# Side-chain replacements in a nanobody against BolA

The target is BolA, a bacterial protein. The site combines helical residues, loop residues and the edge of a strand.

Target sequence: MPTAIQTTINRKLQDAFCPQKLEVINESHLHVGHPHHEHAFDGKGETHFRVKILSVSFSGMTRVEIHRAIYKVLQKELATCVHALALEVESV

Starting nanobody: QVQLQESGGGLVQAGGSLRLSCAASGNTSSIANMGWYRQAPGKEREFVAGILGGLEIYADSVKGRFTISRDNAKNTVYLQMNSLKPEDTAVYYCAAGLATDKELYWGQGTQVTVSS

The site spans target residues Q14 to Q20, V56 to M61, and a helical face running from V64 to V73. Numbering is sequential along each chain, rather than by an antibody scheme. All structures and binding effects described here are computed predictions, not experimental findings. Each mutant is made from, and compared with, the best design so far, called the working design.

## N33L

Binder N33, in CDR1, hydrogen-bonds to target S57. With N33L, the complex is predicted to be more loosely bound, and no reliable pose emerges. Leucine is close to asparagine in size but cannot form side-chain hydrogen bonds, which may explain the loss. The starting design is retained.

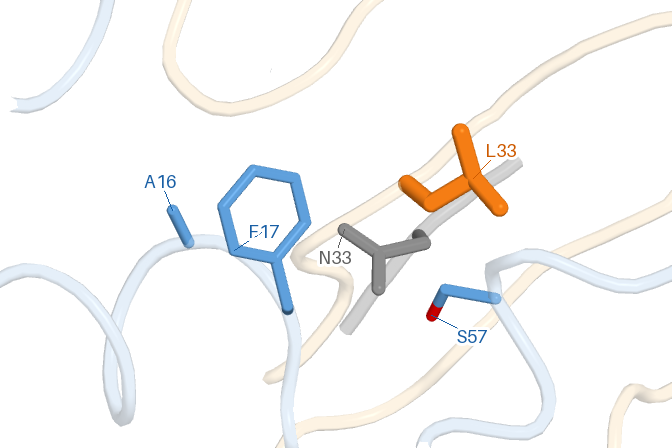
N33L beside target A16, F17 and S57, with the old side chain in gray, the new one in orange and target residues in blue. These views use one predicted model apiece and draw its polar contacts as dashes; some don't hold up in repeat predictions, and the text doesn't count them.

## N33L and K102L

The same replacement is paired with one at CDR3 residue K102, which rests against target Q20. In this variant, predicted binding is weaker than in the working design, and the pose is again uncertain. N33L is unfavorable alone, so the effect of K102L remains unclear. Neither is kept.

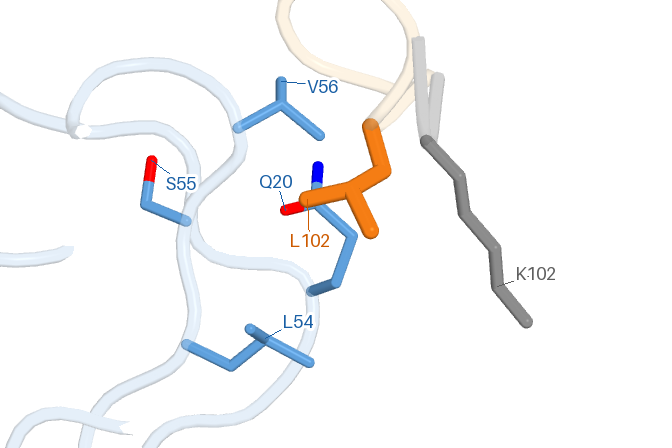
K102L near target Q20, S55 and V56, overlaid on the earlier design's pose.

## N33K

Lysine replaces the asparagine that bonds to target S57. If N33K is introduced, the model's verdict is impaired binding, with no dependable placement on the target. Lysine can donate hydrogen bonds, but may be too long or too costly to bury here. N33 stays.

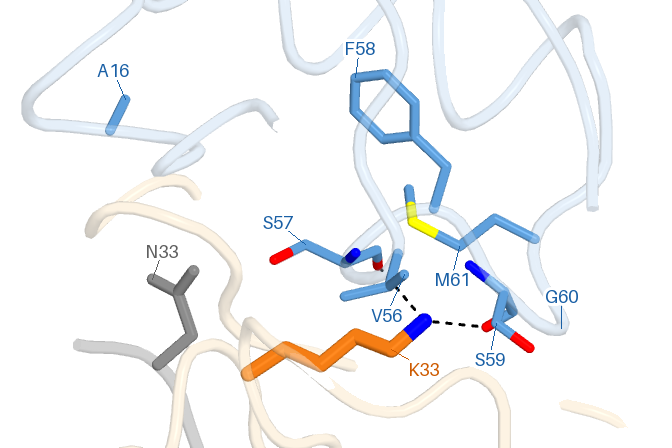
N33K beside target A16 and V56 to M61.

## L52M, K102R and E103R

CDR2 residue L52 packs against target F17 and M61. In CDR3, K102 lies against target Q20, and E103 grazes target V56. As a result of these replacements, predicted affinity is gained. M52 packs against F17 but not M61, while both arginines keep their predecessors' contacts. The contacts do not explain the gain, and no single replacement can be credited. All three enter the working design.

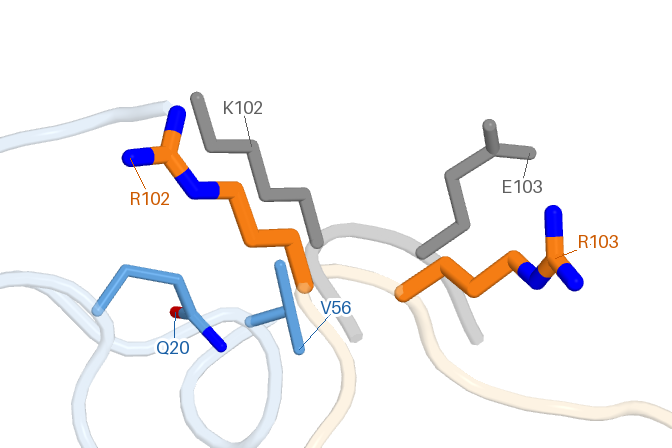
K102R and E103R beside target Q20 and V56.

## A32N and D101T

CDR1 residue A32 packs against target C18, and CDR3 residue D101 now only brushes target Q20. The computed effect of this pair is favorable. N32 keeps the C18 contact and adds a hydrogen bond to the backbone of target D15, while T101 has no stable partner. Binder A99 gains packing on C18, and binder Y37 loses its bond to the target S59 backbone. Either the new bond or the removal of a charge could help. Both replacements are carried forward.

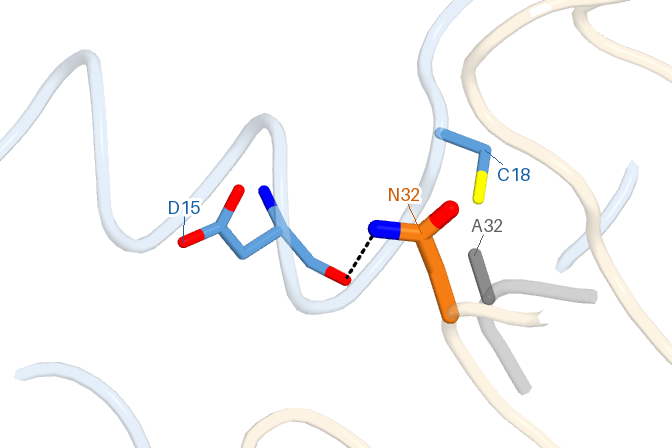
A32N beside target D15 and C18.

## L55I, G97P and R102W

CDR2 residue L55 packs against target K72 and V73. In CDR3, G97 grazes target C18, and R102 packs against and hydrogen-bonds to target Q20. If these replacements are introduced, binding is expected to weaken greatly, and no reliable pose remains. Proline may distort the start of CDR3, or tryptophan may fit poorly beside Q20, but the causes cannot be separated. None is kept.

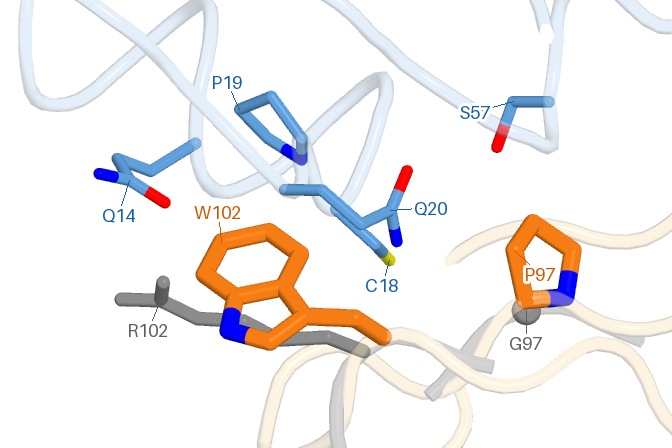
R102W and G97P near target C18, P19, Q20 and S57, overlaid on the earlier design's pose.

## G97L

Binder G97 has no side chain and makes only marginal contact with target C18. With G97L, the modelled complex seems more tightly bound. L97 packs against C18 as binder A99 loses that contact, probably filling space that glycine leaves empty. Binder R102 gains a bond to the target P19 backbone, binder Y37 shifts its bond from the backbone of target S57 to that of S59, and binder I57 loses contact with target K72. G97L joins the working design.

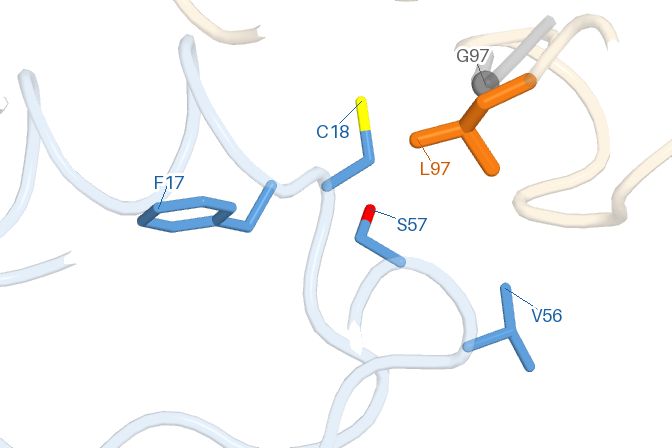
G97L beside target F17, C18, V56 and S57.

## N33V, A59Y and R102M

Binder N33 now bonds to the target A16 backbone, and CDR2 residue A59 grazes target E65. Binder R102 packs against target C18 and bonds to P19 and Q20. In this variant, predicted binding is far weaker, and the pose is unresolved. Losing polar side chains at both 33 and 102 is a plausible cause, although the bulkier Y59 may contribute. The mutant is discarded.

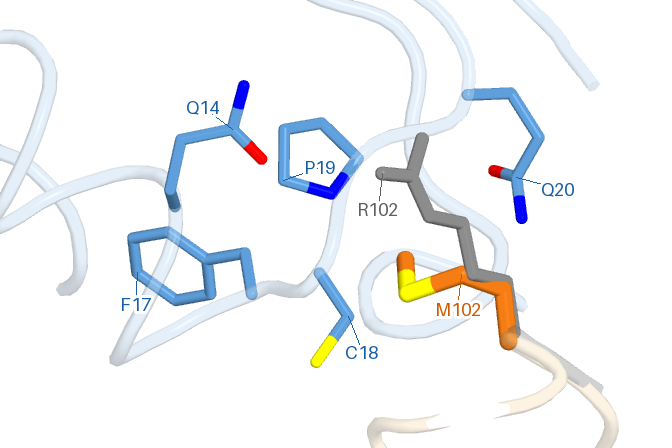
R102M near target Q14 and F17 to Q20, overlaid on the earlier design's pose.

## N33S, L55V and R102Q

Binder N33 bonds to target A16, binder L55 contacts target K72 and V73, and binder R102 engages target C18 to Q20. If all three are replaced, the predicted verdict is little change. S33 only skims A16, and V55 packs against K72 alone. Q102 bonds to the backbone of C18 and P19 and keeps the Q20 bond, which suggests that hydrogen bonding matters more than charge here. New packing by binder I57 on target K72 and binder L97 on target F17 may offset the losses. The working design stands.

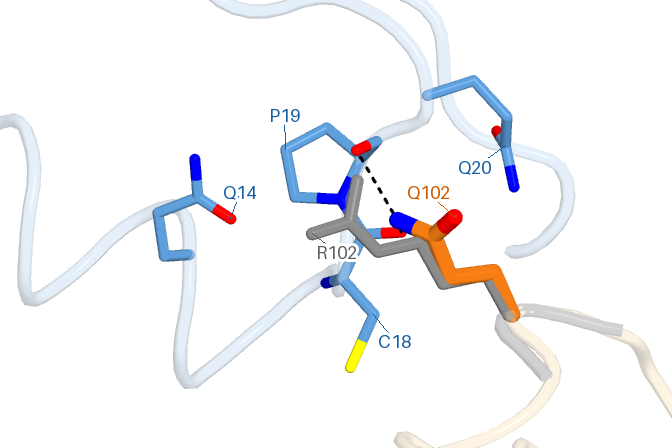
R102Q beside target Q14, C18, P19 and Q20.

## N33G, L97S and L104V

Binder N33 bonds to target A16, while CDR3 residues L97 and L104 pack against target C18 and V56, respectively. As a result of shrinking all three, much predicted affinity is lost, and no trustworthy pose is found. The smaller residues probably leave gaps, though their separate effects are unknown. None is retained.

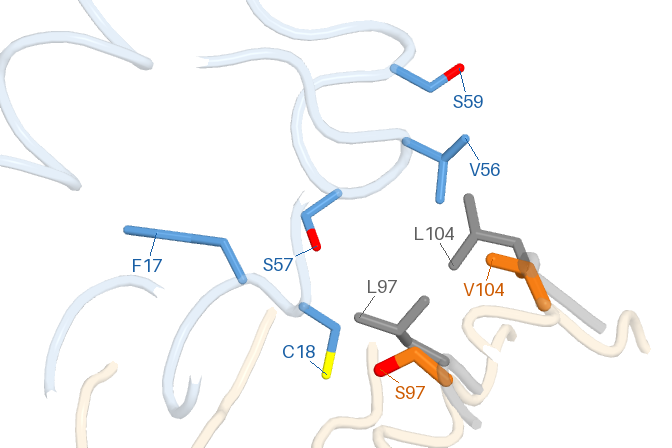
L97S and L104V near target F17, C18, V56 and S57, overlaid on the earlier design's pose.

## G53K

CDR2 residue G53 lightly touches target A16. The computed effect of G53K is unfavorable. K53 finds no steady partner, and neighboring M52 loses its packing on target F17, although binder L97 picks up that contact. The loop may need glycine's small size or flexibility. G53 stays.

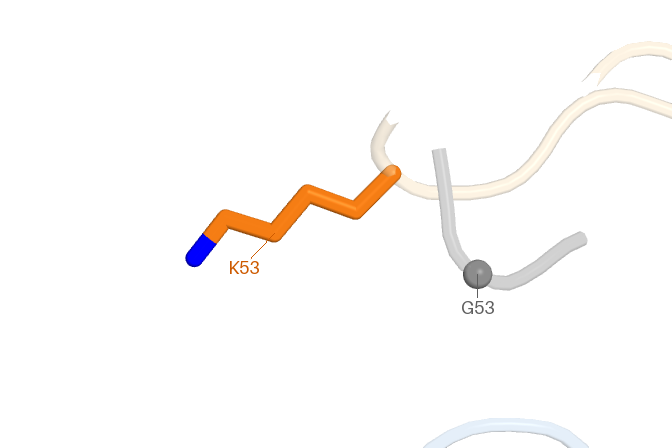
G53K, with the old binder overlaid on the new pose and no target residue near enough to draw.

## N33W and I57F

Binder N33 bonds to target A16, and CDR2 residue I57 packs against target A69. If these aromatic residues are introduced, binding is predicted to weaken. W33 packs against target S57 and M61, and F57 against A69 and K72. However, binder Y37 loses its bond to target S59, binder M52 moves from target F17 to A16, and binder L55 leaves K72. The larger rings seem to displace existing contacts. Neither is kept.

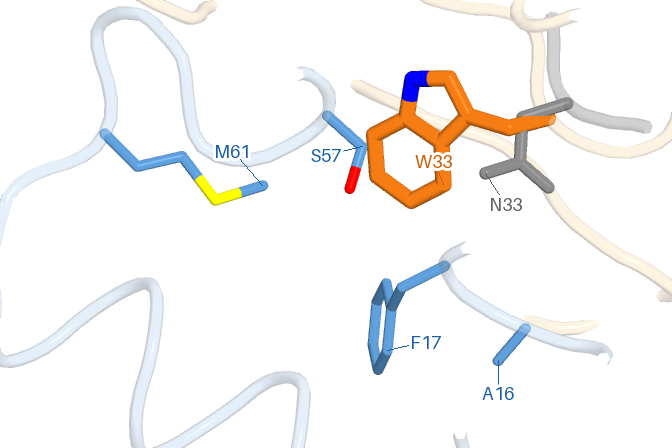
N33W beside target A16, F17, S57 and M61.

## N32A and E56D

Binder N32 bonds to target D15 and packs against C18, while CDR2 residue E56 bonds through its backbone to target K72. With this pair, the modelled complex seems about as tightly bound. A32 merely grazes C18. D56 keeps the K72 bond, as expected for a contact made by the main chain. The working design is unchanged.

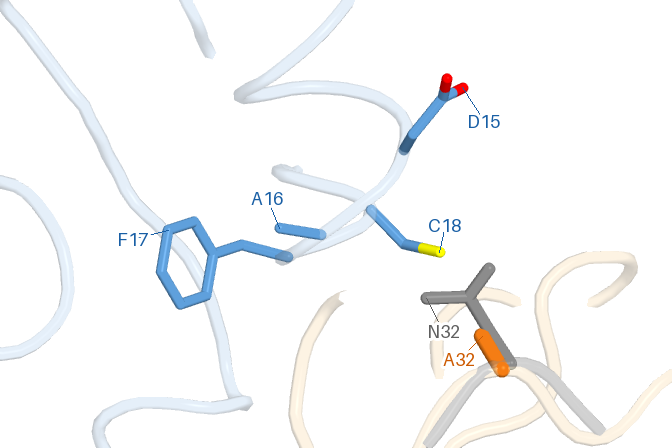
N32A beside target D15 to C18.

## G53P and L97W

Binder G53 skims target A16, and binder L97 packs against target C18. In this variant, predicted binding is far weaker, with no credible pose. Proline may strain CDR2, and tryptophan may overfill the space that leucine occupies. Either could account for the result, and both are dropped.

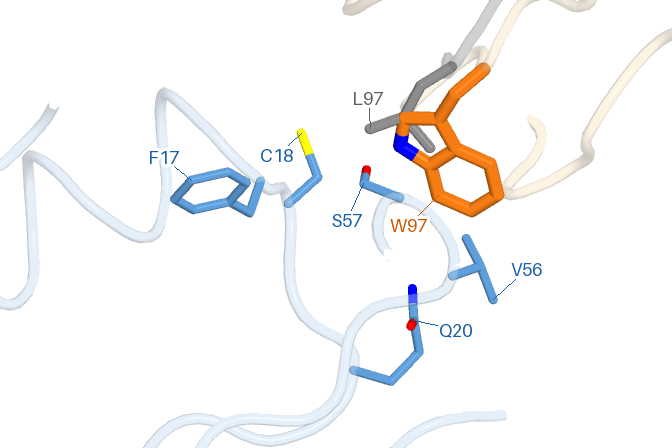
L97W beside target F17, C18, Q20, V56 and S57.

## A99Y

CDR3 residue A99 now makes only glancing contact with target C18. If A99Y is introduced, the model's verdict is essentially no change. Y99 touches C18 just as lightly, so its ring probably lies outside the interface. A99 is retained.

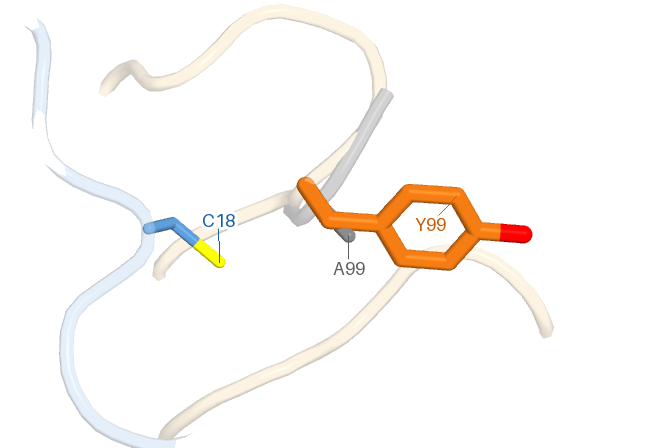
A99Y beside target C18.

## N32A

This replacement alone removes the amide that bonds to the target D15 backbone. As a result, predicted affinity is neither clearly gained nor lost, although A32 only brushes target C18. The D15 bond therefore appears dispensable. The earlier gain from A32N and D101T may owe more to D101T, but that pair was assessed before L97 was present. N32 stays.

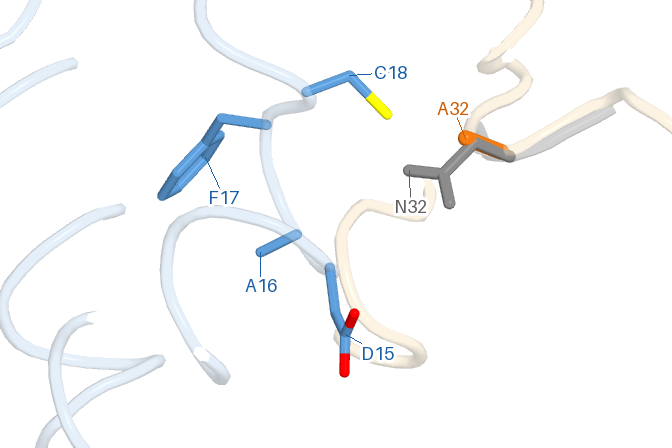
N32A with target D15, A16, F17 and C18.

## The final design

The best design carries A32N, L52M, G97L, D101T, K102R and E103R. It is predicted to bind far better than the starting nanobody, with moderate confidence in the modelled interface.

Final nanobody: QVQLQESGGGLVQAGGSLRLSCAASGNTSSINNMGWYRQAPGKEREFVAGIMGGLEIYADSVKGRFTISRDNAKNTVYLQMNSLKPEDTAVYYCAALLATTRRLYWGQGTQVTVSS

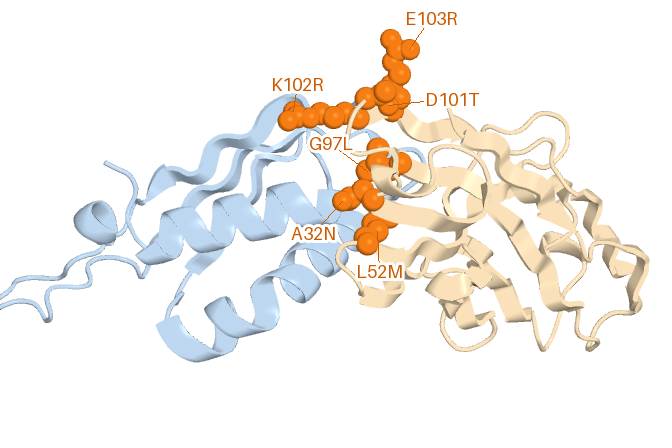
The final complex, with the target in pale blue, the binder in pale orange and side chains that differ from the start as orange spheres.

## What the predictions favor

Around target C18, the predictions favor a medium-sized hydrophobic side chain at binder position 97, where leucine gives the only gain traced to a single replacement. Position 102 suits a long hydrogen-bonding residue, arginine or glutamine, along the target backbone from C18 to Q20. Position 33 appears to prefer a small polar residue, asparagine or possibly serine, and position 53 glycine.

Hydrophobic packing also comes from binder M52 on target F17, L104 on V56, L55 on K72 and V73, and I57 on A69. In the framework, binder Y37 and F47 hold the target S59 to M61 loop, and binder D60 forms a salt bridge with target R68. These framework residues are never varied, so their importance is inferred from contacts alone. Binder positions 32, 56 and 99 tolerate the replacements tried.

The predictions argue against leucine or lysine at binder position 33 and lysine at 53. Less certainly, because the evidence comes from combined mutants, they disfavor proline at 53 or 97, tryptophan at 33 or 97, hydrophobic residues at 102, and shrinking 33, 97 and 104 together.